Side-chain swaps in an antibody against a mycobacterial DUF222 protein

Our target is a DUF222 domain-containing protein from Mycobacterium, possibly just one domain of it: MEQLLKRVEKGSQVRGSDDDRVLEELKLHRDATPEGDLRSALAWLCNAQSRITSSPTTAHSREVLLAAYEVKRILATAGGTRR

We start from this antibody Fv, with each chain numbered sequentially: VH: EVQLQESGPGLVKPSETLSLTCTVSGFSLTTYDVSWVRQPPGKGLEWLGVMYIVDYAQYNSVFKSRLTISKDNSKNQVSLKLSSVTAADTAVYYCARGGYGSLLLEYWGQGTLVTVSS VL: DIVLTQSPDSLAVSLGERATINCRASESLLYSGSNYLHWFQQKPGQPPKLLIYRASNRYSGIPDRFSGSGSRTDFTLTISSLQAEDVAVYYCHQDLKFPLTFGGGTKVEIK

Predicted structure:
Amino acid sequence: MEQLLKRVEKGSQVRGSDDDRVLEELKLHRDATPEGDLRSALAWLCNAQSRITSSPTTAHSREVLLAAYEVKRILATAGGTRR
Amino acid sequence: EVQLQESGPGLVKPSETLSLTCTVSGFSLTTYDVSWVRQPPGKGLEWLGVMYIVDYAQYNSVFKSRLTISKDNSKNQVSLKLSSVTAADTAVYYCARGGYGSLLLEYWGQGTLVTVSS
Amino acid sequence: DIVLTQSPDSLAVSLGERATINCRASESLLYSGSNYLHWFQQKPGQPPKLLIYRASNRYSGIPDRFSGSGSRTDFTLTISSLQAEDVAVYYCHQDLKFPLTFGGGTKVEIK
């Protein structure tokens, strides 16, 4: 997941052909995630990523990074508890 | 009252890192995005990047390998670092606040001149 | 990158006369009913000041003599009656797509 979030971040800097592949991988992670905060954040990120692949505006790019940050925040909290 | 103020060394040697701080007041860095914009003497405006309300930045691809934007919400500071500078990086550097949920550059600092010289 | 081409590069206008500045975008700036084209004024030694946002909306505190018009790729800033304090460089700016870009500027002087 961390590698995929780095690809999201890199895609936000330069839009390109990887955006569709990133979206498909995000959907796989969402679908494999149990119901809860992480799945909700991944759903938001999937929706945001889908919007930028069809309409790559600054507003859509900003939303992708906001959603990616929420996923990262949730993973960091889970990682902290696992120590 | 919304205010932004740029600070940092006015003179930087070639090949070194240019480092600037934007200190903000009258708003929270968790509520508004802050952009960096520069202007070489006698020339036009060039957008460098933005620091979002979350701890992510967006960069102008021209600078992507040399540029880092970061922030400290508790100190009301947004930082800019530009590595491997040349004379072409001589400019007035501005920070500017976006609108709510927007990149519209509504409020600007006074700017600080950075000269890259031997 | 969206290139903004301003014309003219400079213009001289008599006090009280109309000044007209054009900006052409290399791509349409119209999205979801709004044009993401803005106008800034910059006086010597000062930061840019927002005049017009989304093509035609005057920002708070901007005098009525400033107006913006146009859509998609062709935009105009008009100063209906030039005042001495309007001597400045004017920039168009787009925030629809990254990187954010500015026009080359139009210097307005008194004839």

The structures and binding effects here all come from prediction, so take them as plausible guesses that nobody has measured.

Our first round is light p.Tyr31Trp, in CDR-L1. The tyrosine lies against target Thr57 and His60 and hydrogen bonds to the histidine. We expect about the same binding as before, so the starting design remains the current lead. Tryptophan touches both residues but gives up the hydrogen bond, which suggests that an aromatic surface is enough here.

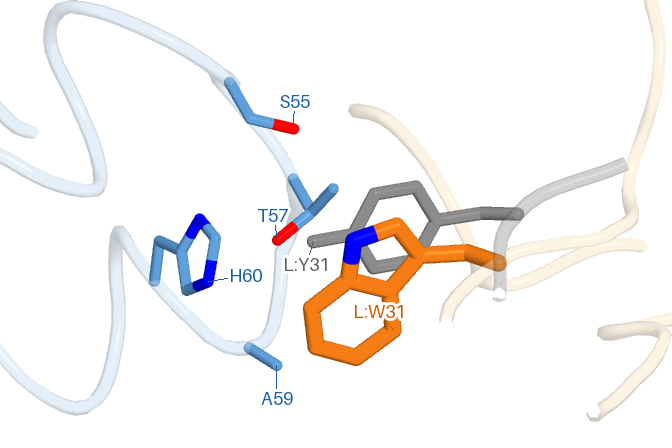
Light p.Tyr31Trp by target Thr57 and His60, with the old side chain gray, the new one orange and target residues blue. Only one of the repeated predictions is pictured each time, with dashes for its possible hydrogen bonds; a bond that most other predictions lack is treated as absent in the text.

Next is light p.Phe98Gln, in CDR-L3, where the ring rests on target Thr58 and Ser61. This is expected to be a far weaker binder, and we drop it. No reliable bound arrangement emerges, so we have no new contacts to inspect. A flexible, polar glutamine probably cannot replace a broad ring against this helix.

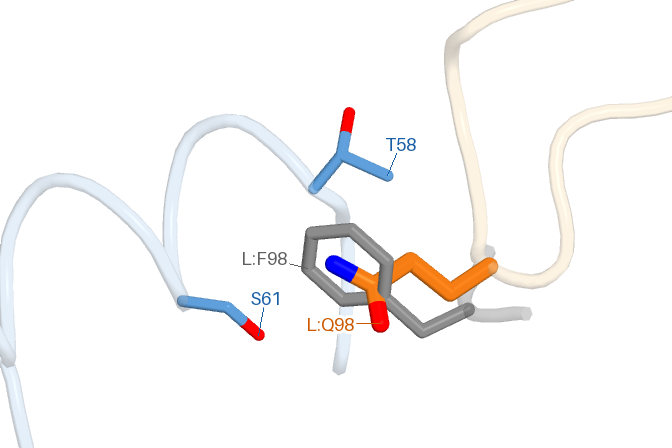
Light p.Phe98Gln with target Thr58 and Ser61.

Round three pairs heavy p.Ala57Leu with heavy p.Tyr59His, in CDR-H2. Both original residues hydrogen bond to target Gln13 through their backbones. Predicted binding hardly moves, and the current lead stays. The leucine only grazes target Leu65, and the histidine finds no lasting partner. Apparently those two hydrogen bonds can be spared.

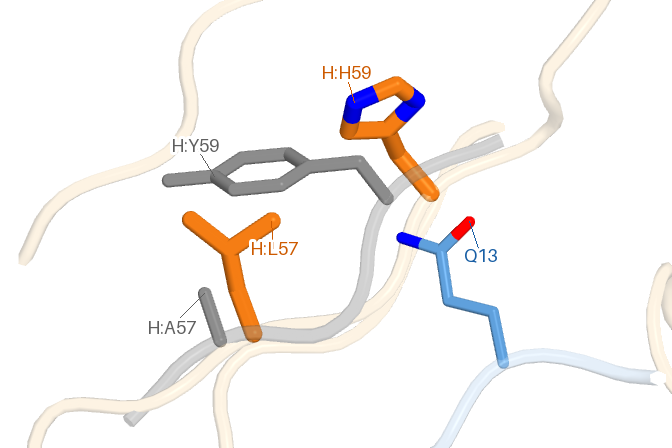
Heavy p.Ala57Leu and p.Tyr59His with target Gln13.

In the same loop, take heavy p.Val54Trp. The valine sits against Leu66 and Tyr69 on a target helix. A weaker binder is expected, so we keep valine. Tryptophan actually touches more, adding target Arg62 and Leu65, but heavy Tyr56 loses its contact with target Tyr69. The large ring may gain its contacts at its neighbor's expense.

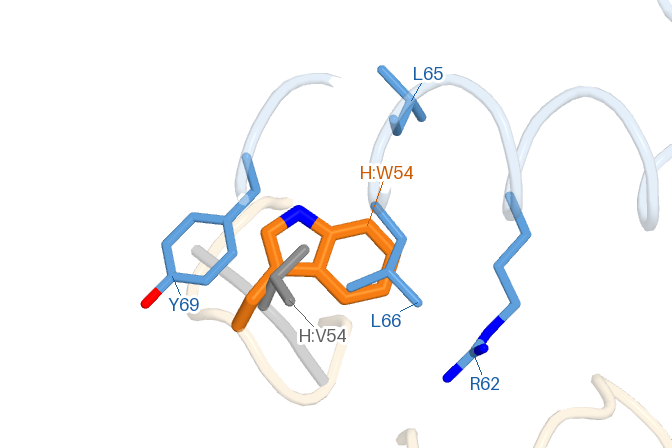
Heavy p.Val54Trp among target Arg62, Leu65, Leu66 and Tyr69.

Now heavy p.Tyr52His, replacing a ring that covers target Arg62 and Leu65. This one is expected to be a weaker binder than the current lead, and is set aside. Histidine keeps Arg62 but loses Leu65, and heavy Tyr56 again parts from target Tyr69. A smaller, more polar ring is probably a poorer cover for the leucine.

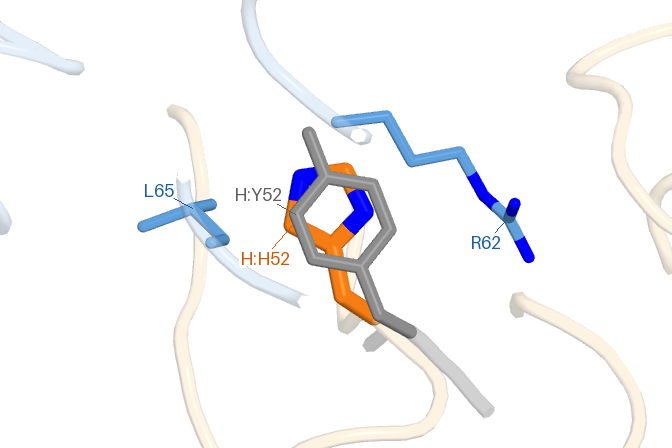
Heavy p.Tyr52His beside target Arg62 and Leu65.

Round six returns to the phenylalanine on target Thr58 and Ser61, with light p.Phe98Ser. We expect a much weaker binder, and phenylalanine stays. As with glutamine, the antibody has no dependable placement on the target. Two polar replacements of different lengths now point to a need for a large ring here.

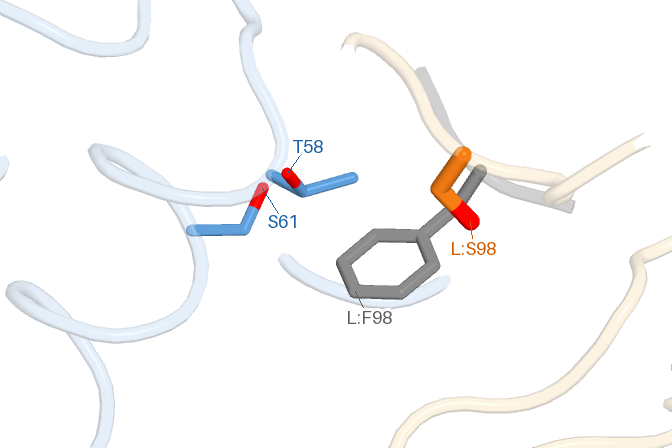
Light p.Phe98Ser with target Thr58 and Ser61.

Then comes heavy p.Asp55Ser, at a CDR-H2 position that just brushes target Tyr69. Expected binding is essentially unchanged, and the swap is not kept. Serine brushes the same tyrosine, so the direct contacts give little reason to prefer either residue.

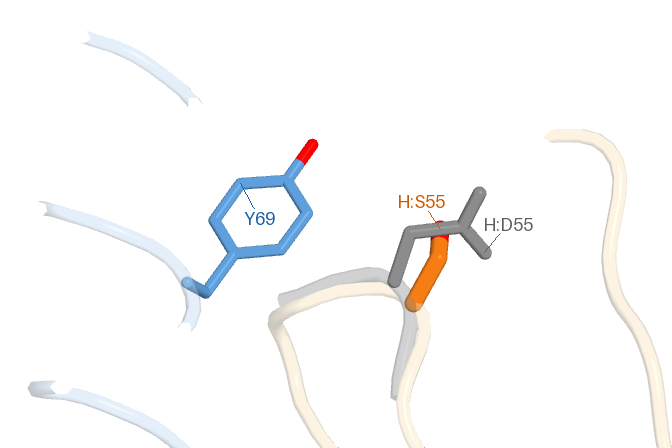
Heavy p.Asp55Ser near target Tyr69.

Over in CDR-L3, we have light p.Asp95Leu. The aspartate's backbone hydrogen bonds to target Thr58. The result is expected to be a weaker binder, and we leave it behind. The antibody docks differently, with leucine touching target Ser55 and making a backbone hydrogen bond there instead. Even when the contact runs through the backbone, the side chain may help hold the loop in position.

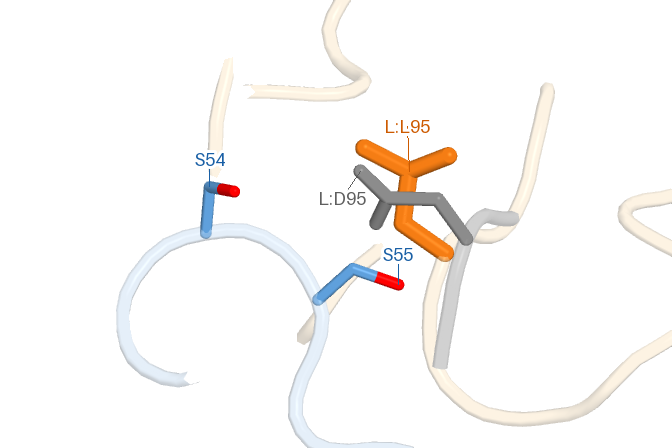
Light p.Asp95Leu near target Ser54 and Ser55, with the old binder superimposed on the new pose.

Round nine combines heavy p.Gln58Asn and light p.Lys97Tyr. The glutamine hydrogen bonds to the backbone of target Ser12, while the lysine skims target Pro56 and Thr58. Together they are expected to make a stronger binder, which becomes the current lead. Asparagine keeps the Ser12 bond and adds contact with target Gln13. Tyrosine settles against the target's loop residues Arg15, Pro56 and Thr57. Elsewhere, light Glu27 gains a salt bridge to target Arg15, and light Tyr31 loses its hydrogen bond to target His60. A ring plausibly suits proline and arginine better than a positively charged lysine does, but we cannot divide the credit between the swaps.

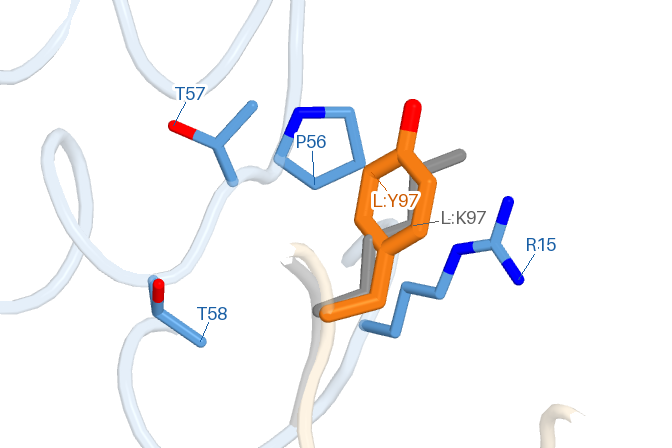
Light p.Lys97Tyr with target Arg15, Pro56, Thr57 and Thr58.

From there, we try heavy p.Tyr52Phe with heavy p.Asn58Phe. The tyrosine covers target Arg62 and Leu65, and the asparagine engages target Ser12 and Gln13. The expectation is a weaker binder, so neither is kept. Heavy Phe52 preserves the tyrosine's packing, while heavy Phe58 touches Gln13 and Leu65 without the Ser12 bond. Also gone are heavy Ala57's bond to target Gln13 and heavy Tyr56's contact with target Tyr69. Removing polar groups may be the cost, though either swap could be responsible.

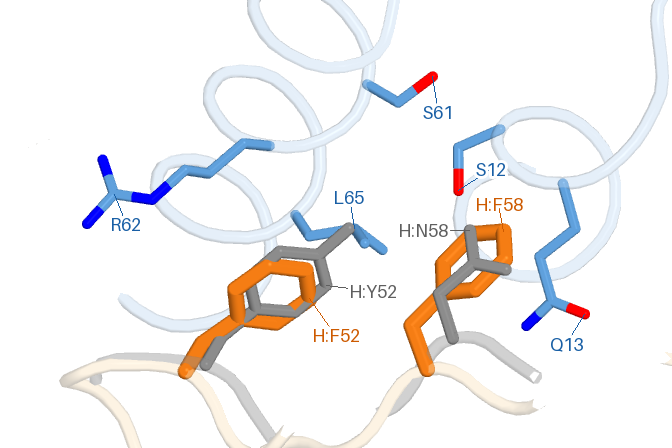
Heavy p.Tyr52Phe and p.Asn58Phe with target Ser12, Gln13, Arg62 and Leu65.

Round eleven is light p.Phe98Trp, once more at the ring on target Thr58 and Ser61. This design is expected to be a stronger binder and takes over as the current lead. Tryptophan keeps both contacts, reaches target Val14, and hydrogen bonds to Ser61 and the backbone of target Ser12. Heavy Asn58 gains a hydrogen bond to target Gln13, while heavy Tyr56 loses one to target Glu9. Indole likely fits because it offers both a broad surface and a hydrogen bond donor, spanning two stretches of the target.

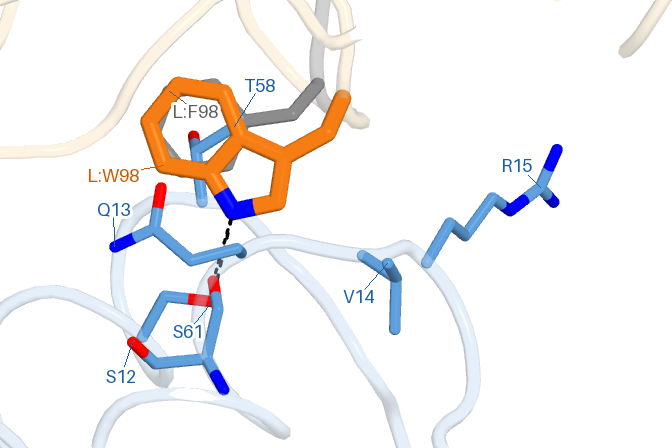
Light p.Phe98Trp with target Ser12, Val14, Thr58 and Ser61.

Back in CDR-H2, consider heavy p.Ile53Ala, where isoleucine leans on target Leu66. A far weaker binder is expected, and isoleucine stays. Alanine loses Leu66 and only grazes target Arg62, and heavy Asn58's new bond to target Gln13 disappears. The position seems to need a side chain long enough to reach the leucine.

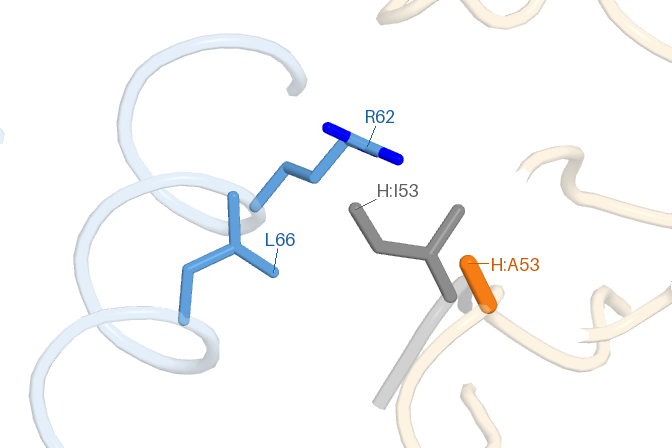
Heavy p.Ile53Ala near target Arg62 and Leu66.

Next we pair heavy p.Asn58Ser with light p.Tyr97Lys. The asparagine hydrogen bonds to target Ser12 and Gln13, and the tyrosine lies on target Arg15, Pro56 and Thr57. We expect this to be a much weaker binder than the current lead, which stands. Serine touches Gln13 but makes neither bond. Lysine goes back to skimming target Pro56 and Thr58, and light Glu27's salt bridge to Arg15 is lost. That suggests these two positions matter, without telling us which matters more.

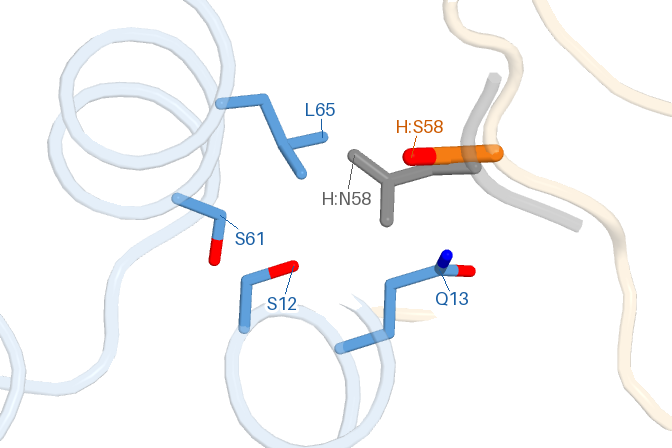
Heavy p.Asn58Ser with target Ser12, Gln13, Ser61 and Leu65.

Round fourteen repeats heavy p.Asp55Ser on the current lead, where the aspartate still just brushes target Tyr69. This time it is expected to be a weaker binder, and aspartate is retained. Serine makes the same faint contact, so the contacts do not explain the difference. A swap that looks neutral in one background need not be neutral in another.

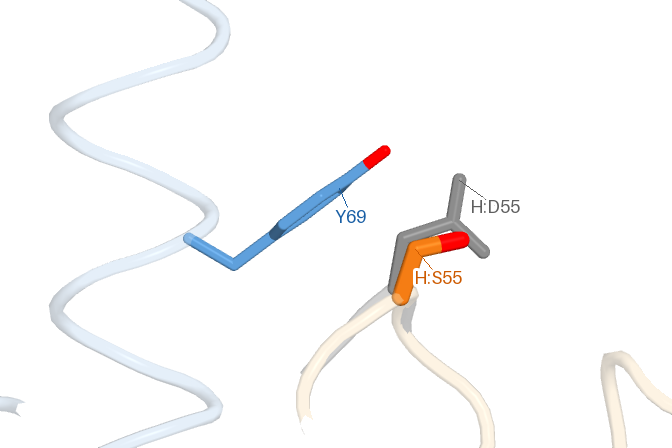
Heavy p.Asp55Ser in the current lead, near target Tyr69.

Now take heavy p.Asp55Arg together with light p.Tyr97Trp. The aspartate is at the fringe of target Tyr69, and the tyrosine rests on target Arg15, Pro56 and Thr57. The pair is expected to give a weaker binder and is not carried forward. Arginine remains at the fringe. Tryptophan keeps the old contacts and spreads onto target Gln13, Val14, Ile52, Thr58 and Ser61, while heavy Asn58 loses its bond to Gln13. Crowding by the ring or the charge reversal could be to blame.

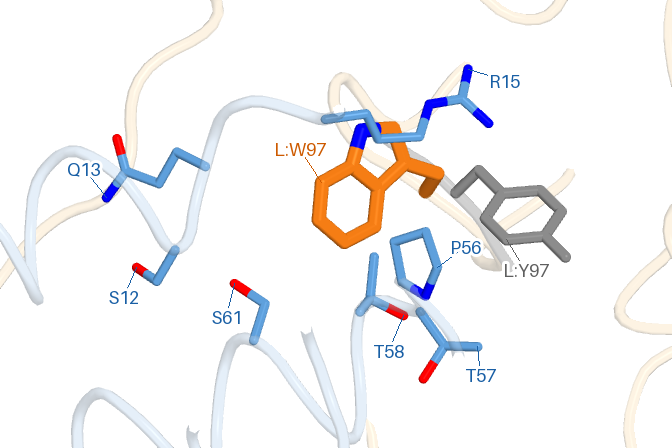
Light p.Tyr97Trp with target Gln13, Arg15, Pro56, Thr57, Thr58 and Ser61.

Round sixteen is light p.Ser32Asp, at a CDR-L1 serine with no consistent target contact. Here we expect a stronger binder, and it becomes the current lead. The aspartate has no consistent partner either, so contacts cannot account for the gain. An effect on loop shape or longer-range electrostatics is possible, but that is speculation.

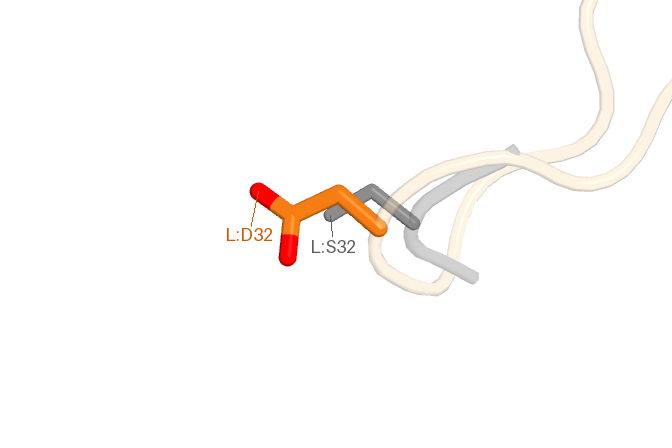
Light p.Ser32Asp, with no target residue close enough to draw.

We revisit the isoleucine on target Leu66 with heavy p.Ile53Gln. The design is expected to bind about as well as the current lead, so isoleucine remains. Glutamine keeps the Leu66 contact and adds a hydrogen bond to target Arg62. Set beside alanine, this suggests that reach matters more than a strictly hydrophobic side chain.

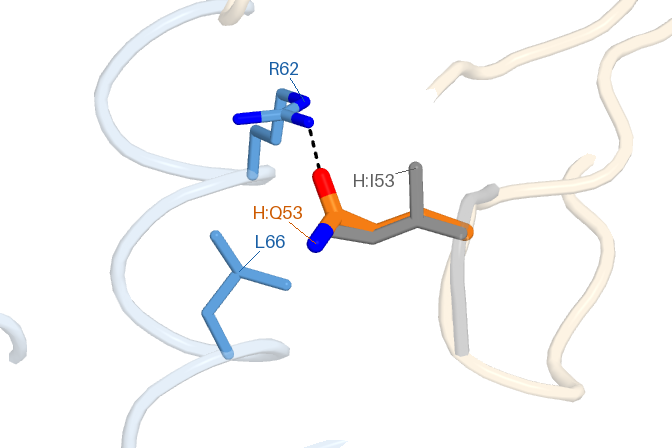
Heavy p.Ile53Gln with target Arg62 and Leu66.

Round eighteen is light p.Leu100Tyr, in CDR-L3, where leucine lightly touches target Thr58. It is expected to be a far weaker binder, and we discard it. The antibody adopts a different placement, with the tyrosine just grazing target Trp44. Perhaps the original arrangement has no room for the larger side chain.

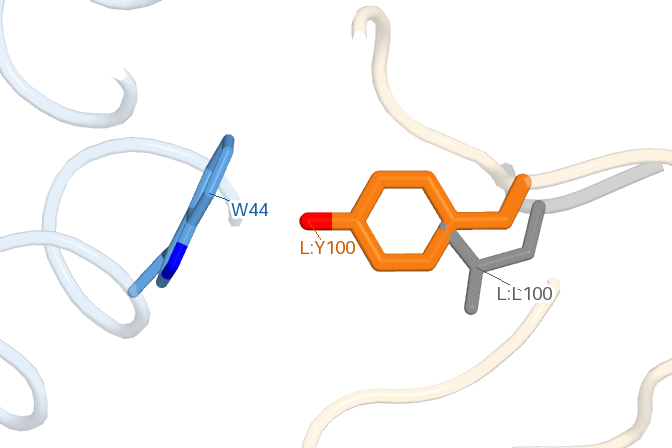
Light p.Leu100Tyr near target Trp44, with the old binder superimposed on the new pose.

The best design overall is therefore the one from round sixteen, carrying heavy p.Gln58Asn and light p.Lys97Tyr, p.Phe98Trp and p.Ser32Asp. It is expected to be a far stronger binder than the start, and its interface is predicted with confidence.

Here is its sequence: VH: EVQLQESGPGLVKPSETLSLTCTVSGFSLTTYDVSWVRQPPGKGLEWLGVMYIVDYANYNSVFKSRLTISKDNSKNQVSLKLSSVTAADTAVYYCARGGYGSLLLEYWGQGTLVTVSS VL: DIVLTQSPDSLAVSLGERATINCRASESLLYDGSNYLHWFQQKPGQPPKLLIYRASNRYSGIPDRFSGSGSRTDFTLTISSLQAEDVAVYYCHQDLYWPLTFGGGTKVEIK

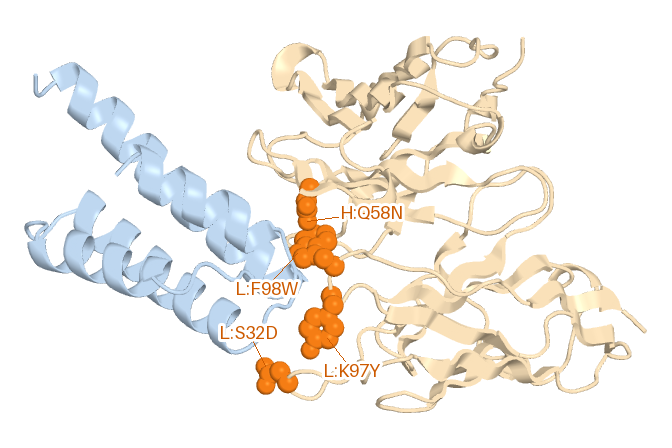
The final complex, with the target pale blue, the binder pale orange and side chains that differ from the start as orange spheres.

So what does this target want? On the light chain, the predictions favor a large aromatic at 98, best of all tryptophan, against target Val14, Thr58 and Ser61. They favor tyrosine at light 97 over target Arg15, Pro56 and Thr57, and asparagine at heavy 58 bonding to target Gln13, though those two were only judged together. Light Asp95 and Leu96 hold target Thr58 through their backbones, light 31 accepts tyrosine or tryptophan, and light Asp32 is favored for reasons we cannot see.

Along the target helix carrying Leu65, Leu66 and Tyr69, the predictions favor tyrosine at heavy 52, a side chain with reach at 53 and a compact valine at 54, with Asp55 and Tyr56 left in place. Two salt bridges complete the modelled interface, heavy Asp33 to target Arg62 and light Glu27 to target Arg15.

The predictions argue against glutamine or serine at light 98, leucine at light 95, histidine at heavy 52, alanine at heavy 53, and big rings at heavy 54 or light 100. Touching more of the target is not enough, and the favored side chains appear to be those that fill their own space while leaving their neighbors' key contacts intact.